Designing a minibinder against a DUF3630 family protein

The target is a DUF3630 family protein from Litorilituus sediminis, and the starting design is a 79-residue minibinder.

Target sequence: MREKVVVLSVIDKKSIQSIRLLDDVIVIGWLNTWYQEDIEDLLSVIVSLSNDIEIVEKLIGADRESIRITWQQQFYFVLHFDFYSQSCWIDGEDHHSSNNLPALLDDIMVDRDE

Starting design: LAILEKGNLVIEKVERADGEIYLVAKNERGEKFVFILKDDEETREFLSEFNVDIGKPKEISAEKKIRFVLLAIYLAQRR

The binder's first two strands lie against target R20, L22, D23 and V27. Its third strand forms backbone hydrogen bonds with target R64, S85 and S87, while its second helix rests on target Y84 and S85. All structures and outcomes here come from a prediction model and its interface score, with no experimental confirmation. Each trial modifies the baseline, meaning the best design so far, and is compared with it. Swaps always name binder residues.

1. Problem: On the third strand, K32 forms a salt bridge with target D24 and a backbone hydrogen bond to target R64. V34 sits against target V27 and W89, its backbone bonded to target S85 and S87. What does K32V+V34E do? Solution: Predicted affinity decreases sharply, and the model cannot place the binder reliably. Removing a charge pair and pushing a carboxylate against nonpolar residues could both be costly.

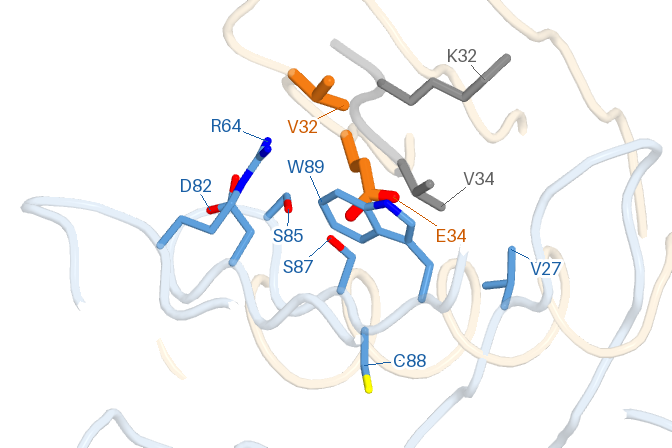
K32V+V34E laid onto the baseline pose near target V27, R64, S87 and W89, with old side chains gray, new ones orange and target residues blue. The close-ups each come from a single predicted structure, whose polar contacts are dashed; the discussion ignores those that don't recur across predictions.

2. Problem: L1, at the binder's tip, touches target D63 and Y84, and V34 meets target V27 and W89. How does L1R+V34M fare? Solution: It ranks far worse, with no dependable pose. Methionine is nonpolar but may be too long for this spot, though the arginine could share the blame.

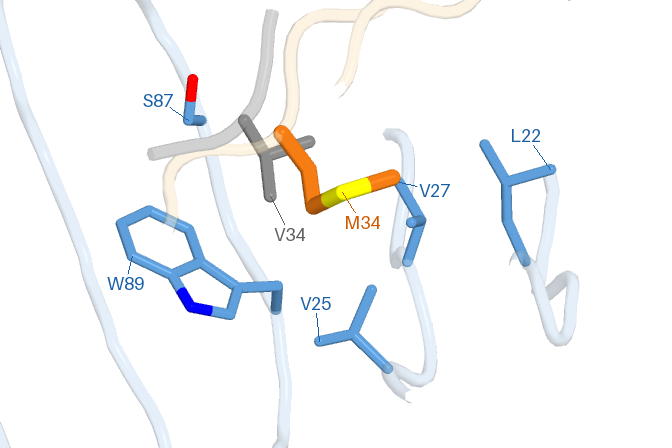
V34M beside target V25, V27 and W89.

3. Problem: Next to V34 and its contacts with target V27 and W89, F35 leans on target S85. What follows from V34I+F35S? Solution: The calculation strongly disfavors it and leaves the placement uncertain. Isoleucine might crowd a snug site, or serine might leave a gap where the ring supported the strand.

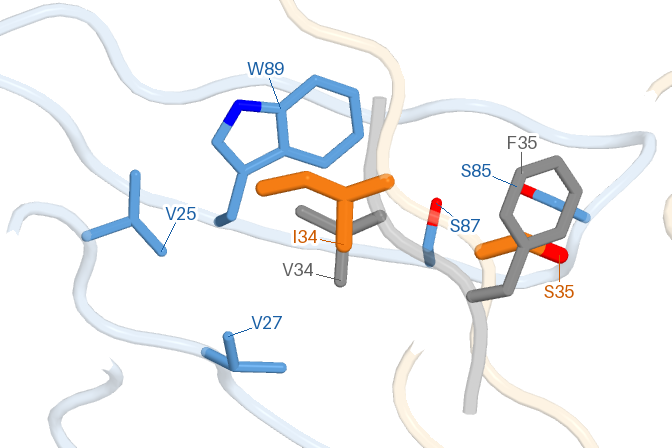
V34I+F35S near target V27, S85 and W89.

4. Problem: K32 pairs with target D24, and F35 touches target S85. What is the effect of K32E+F35Y? Solution: The variant is far inferior by the score and has no trustworthy pose. Glutamate would face an acidic patch, so repulsion is plausible, although tyrosine's added hydroxyl may also matter.

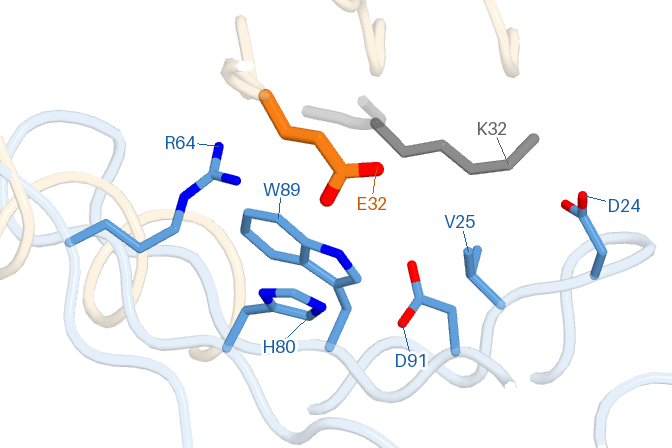
K32E laid onto the baseline pose near target D24, R64 and D91.

5. Problem: E15, on the first strand, makes a salt bridge with target R20 and touches target L22. I36, on the third, rests on target V27. How does E15L+I36R compare? Solution: It ranks worse. L15 keeps only the contact with target L22, while R36 touches target G29 and hydrogen-bonds to target Q17 and the W30 backbone. These gains apparently fail to repay the lost charge pair and nonpolar contact.

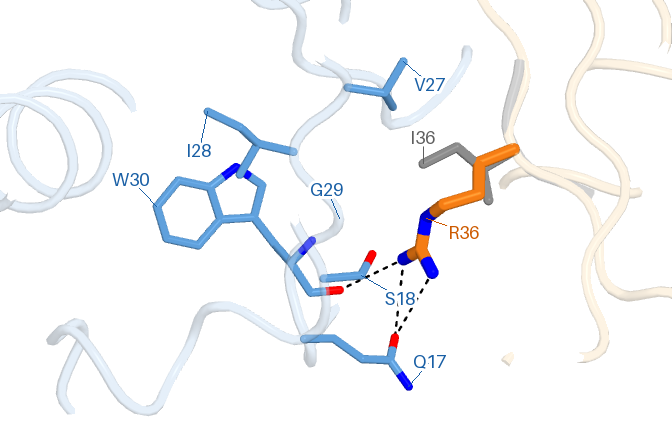
I36R among target Q17, V27, G29 and W30.

6. Problem: Y22, on the second strand, lies across target R20, L22 and V27, close to the salt bridge between binder E15 and target R20. What comes of E15Q+Y22W? Solution: Predicted affinity decreases greatly, and no clear pose emerges. Trial 5 keeps a pose without that bridge, which casts some suspicion on the bulkier tryptophan.

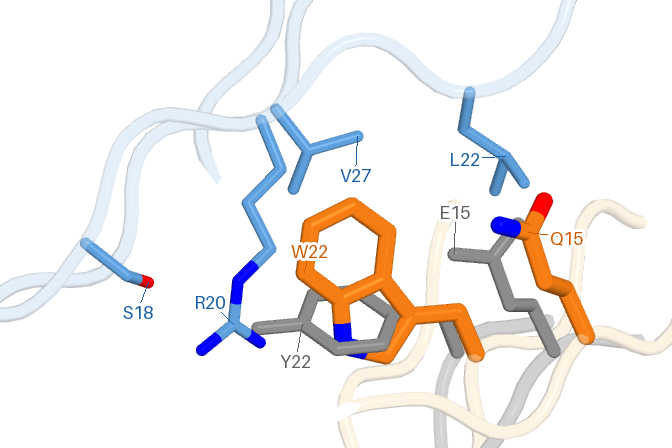
E15Q+Y22W near target R20, L22 and V27.

7. Problem: E15 contacts target R20 and L22 from within a strand. What does E15P do alone? Solution: It is computed to be very unfavorable, leaving the pose unresolved. Besides removing the charge, proline lacks a backbone NH and probably distorts the strand.

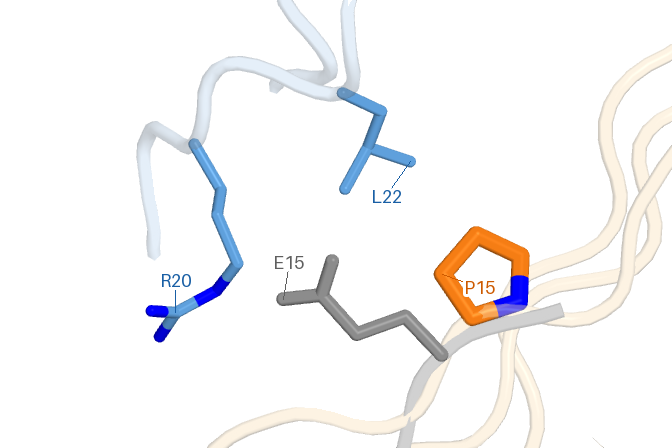
E15P beside target R20 and L22.

8. Problem: F35 and the second helix's A76 both touch target S85. What happens with F35L+A76P? Solution: The pair ranks far worse, and the model finds no convincing placement. Proline may disrupt the helix, and leucine may fill the ring's space poorly.

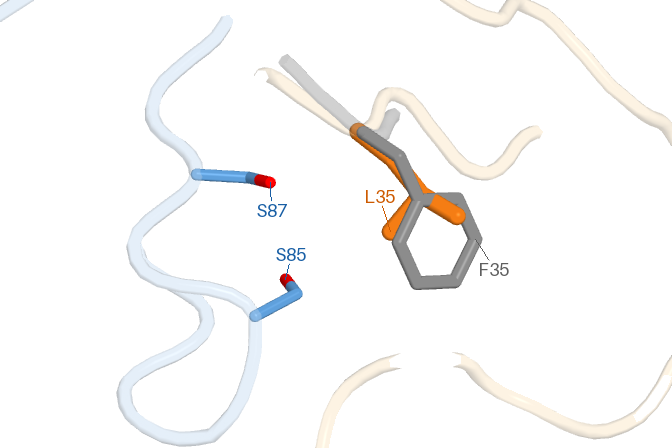
F35L near target S85 and S87.

9. Problem: A2, in the opening loop, only grazes target D63. How does A2K fare? Solution: Predicted affinity is essentially unchanged. K2 finds no lasting partner, and binder L1 loses contact with target D63. A nearby opposite charge does not guarantee a salt bridge, perhaps especially on a flexible end.

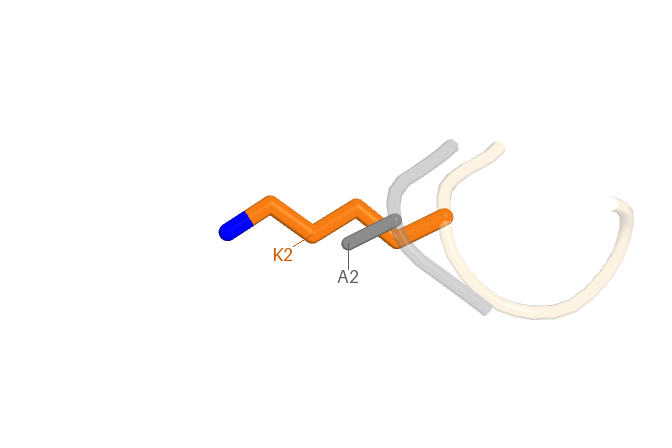
A2K, with no target residue close enough to draw.

10. Problem: Y22 covers target R20, L22 and V27. Q77, on the second helix, rests on target Y84 and hydrogen-bonds to its backbone. What does Y22H+Q77L give? Solution: It is heavily disfavored by the calculation, with no reliable pose. Histidine offers a smaller, more polar ring, and leucine's side chain cannot hydrogen-bond, so either could be responsible.

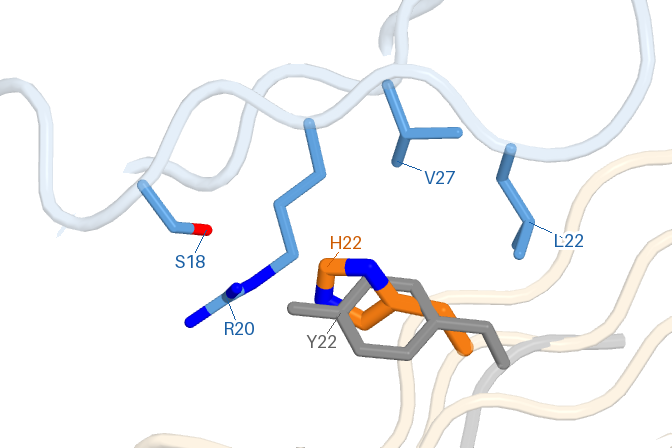
Y22H near target R20, L22 and V27.

11. Problem: Y22 spans target R20, L22 and V27, whereas the terminal R79 just brushes target W30. How does Y22E+R79Q rank? Solution: It ranks far worse, and its placement is doubtful. Glutamate could in principle pair with target R20, but it probably suits the two nonpolar neighbors badly.

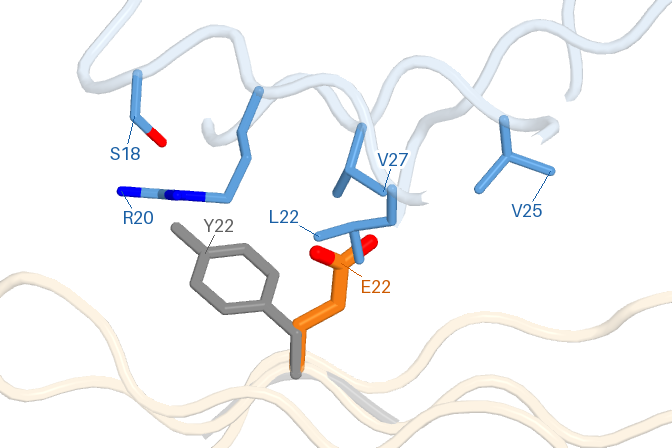
Y22E laid onto the baseline pose near target R20, L22 and V27.

12. Problem: A17, on the first strand, touches target R20, and Y22 touches target R20, L22 and V27. What results from A17E+Y22L? Solution: Predicted affinity decreases steeply, and the model settles on no pose. Leucine may lack tyrosine's flat reach, or glutamate may crowd the space that alanine fits.

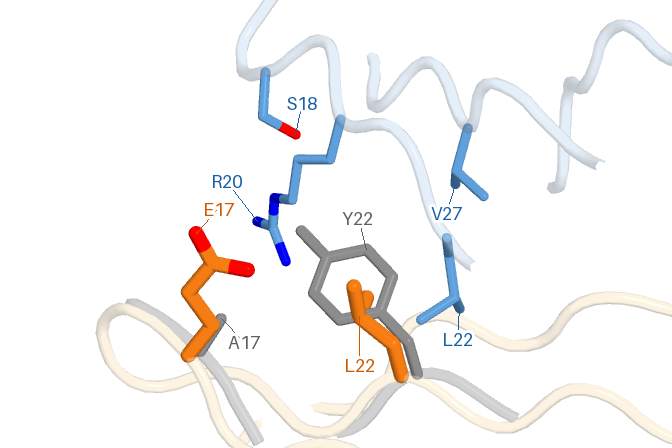
A17E+Y22L around target R20, L22 and V27.

13. Problem: E63, on the binder's second helix, has no consistent contact with the target. What does E63S do? Solution: It ranks about level, and the baseline stays. Serine makes no lasting contact either, as expected for a position away from the interface.

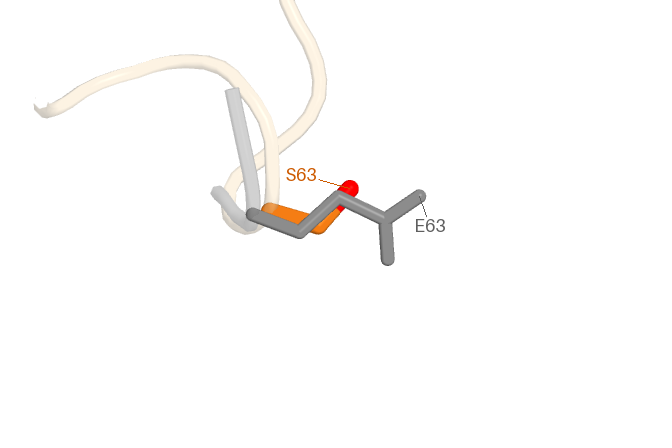
E63S, with no target residue within drawing range.

14. Problem: V24, on the second strand, lightly touches target L22 and V25, and F33 lies against target R64. How does V24R+F33W compare? Solution: It is inferior by the score. Yet R24 bridges to target D24, bonds to the target L22 backbone and touches target V25, while W33 keeps target R64 and adds a hydrogen bond to target D82. Binder E12 also no longer sits near target D24. The contacts do not explain the decline.

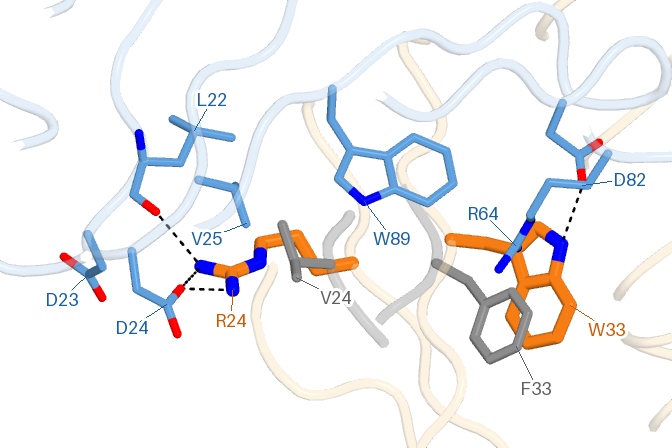
V24R+F33W among target L22, D24, V25, R64 and D82.

15. Problem: A76 rests against target S85 from the second helix. What is the effect of A76N? Solution: The swap is computed to be unfavorable. N76 hydrogen-bonds to the target S85 backbone, but binder Q77 loses its bond to target Y84, and binder L1 leaves target D63. The larger side chain may nudge the helix out of position.

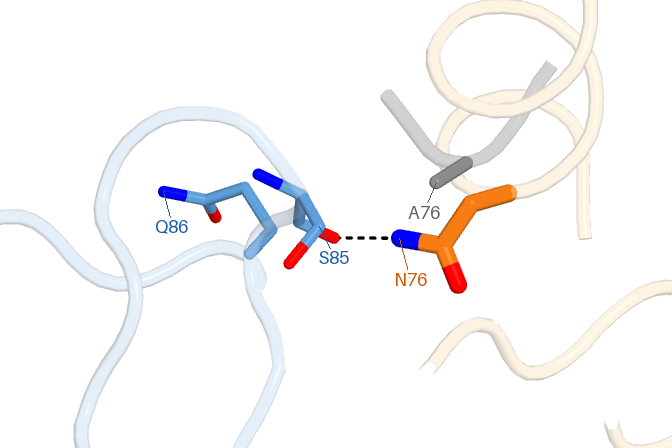
A76N beside target S85 and Q86.

16. Problem: A2 skims target D63, and E12, on the first strand, sits close to the similarly charged target D24. What does A2S+E12T bring? Solution: Predicted affinity increases, and this becomes the baseline. S2 makes a backbone hydrogen bond to target D63, T12 has no regular target contact, and binder K32 gains a salt bridge with target D91. Relieved repulsion and a better anchored tip are both plausible causes.

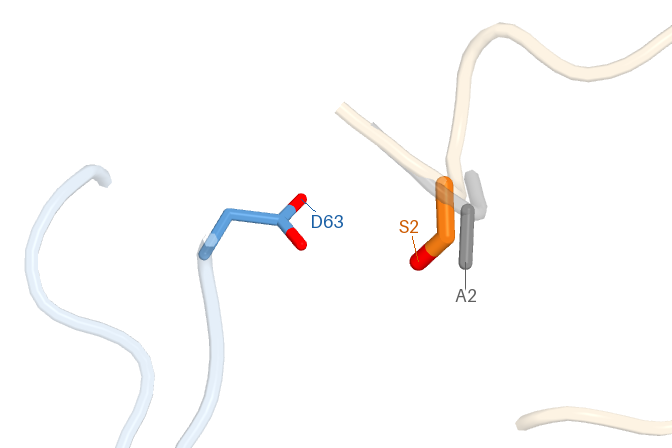
A2S beside target D63.

17. Problem: E20, on the second strand, hardly reaches target Q17, while Q77 touches target Y84 and bonds to its backbone. How does E20Y+Q77R fare? Solution: The calculation favors it, and both swaps carry forward. Y20 lies against target Q17 and hydrogen-bonds to it. R77 bonds to the backbones of target F83 and Y84 and touches target Y84 and Q86. The longer reach of these side chains seems to outweigh two losses at target S85, the backbone bond from binder V34 and the contact from binder A76.

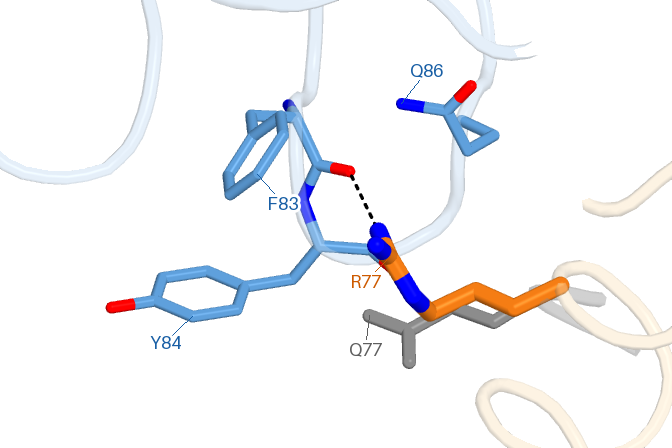
Q77R near target F83, Y84 and Q86.

18. Problem: A25, on the binder's second strand, makes no sustained target contact. What does A25L do? Solution: It ranks better and joins the baseline. L25 also stays clear of the target, but binder V34 regains its backbone bond to target S85, and binder S2 adds a hydrogen bond to target D63. Binder Y22 loses one to target S18. The benefit is presumably indirect, perhaps from fuller packing within the binder.

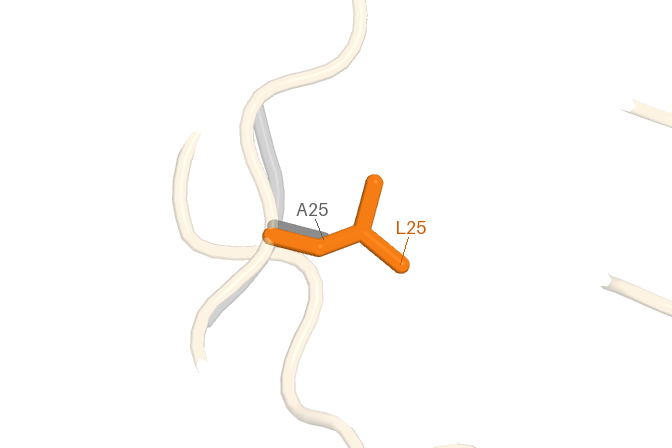
A25L, with no target residue near enough to show.

19. Problem: K13, on the first strand, touches target D23 and forms a salt bridge with it, and Y22 covers target R20, L22 and V27. What follows from K13M+Y22N? Solution: Predicted affinity decreases markedly. M13 touches target D23 without the charge pair, and N22 only skims target R20 and L22. The binder shifts, losing the bridge from K32 to target D91 and the bond from R77 to target Y84. Weakening two neighboring anchors probably loosens the wider interface.

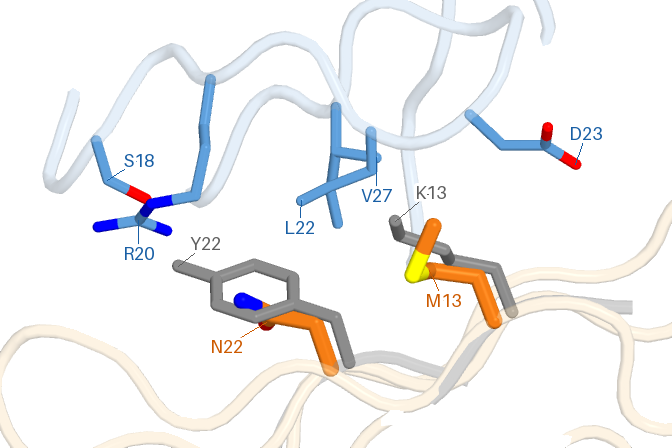
K13M+Y22N near target R20, L22, D23 and V27.

The best design comes from trial 18 and carries A2S+E12T+E20Y+A25L+Q77R. It ranks far better than the start, and its modelled interface is confident.

Final design: LSILEKGNLVITKVERADGYIYLVLKNERGEKFVFILKDDEETREFLSEFNVDIGKPKEISAEKKIRFVLLAIYLARRR

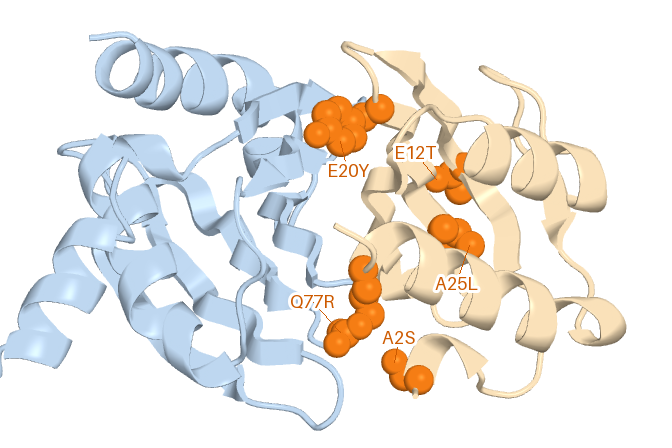
The final complex, with the target pale blue, the binder pale orange and side chains that differ from the start as orange spheres.

The predictions favor keeping the center of the interface intact: compact, nonpolar V34 against target V27 and W89, F35 and I36 beside it, and the Y22 ring across target R20, L22 and V27. Every variant altering these binder positions ranks worse, although each includes a second swap that blurs the cause.

Around that center, the calculation favors complementary charges, with binder K13 at target D23, binder K32 at target D24 and D91, and binder E15 and D18 at target R20. At the binder's edges, the preferred pairs of swaps supply small, polar S2 at target D63, neutral T12, aromatic Y20 at target Q17, and long, hydrogen-bonding R77 at the target F83 and Y84 backbone. Nonpolar L25 appears to help from behind the interface.

The predictions argue against acidic side chains near target D24, proline in the contacting strands or helix, and enlarging binder A76. They also caution against judging a swap by its new hydrogen bonds alone, since several variants gain them and still rank worse.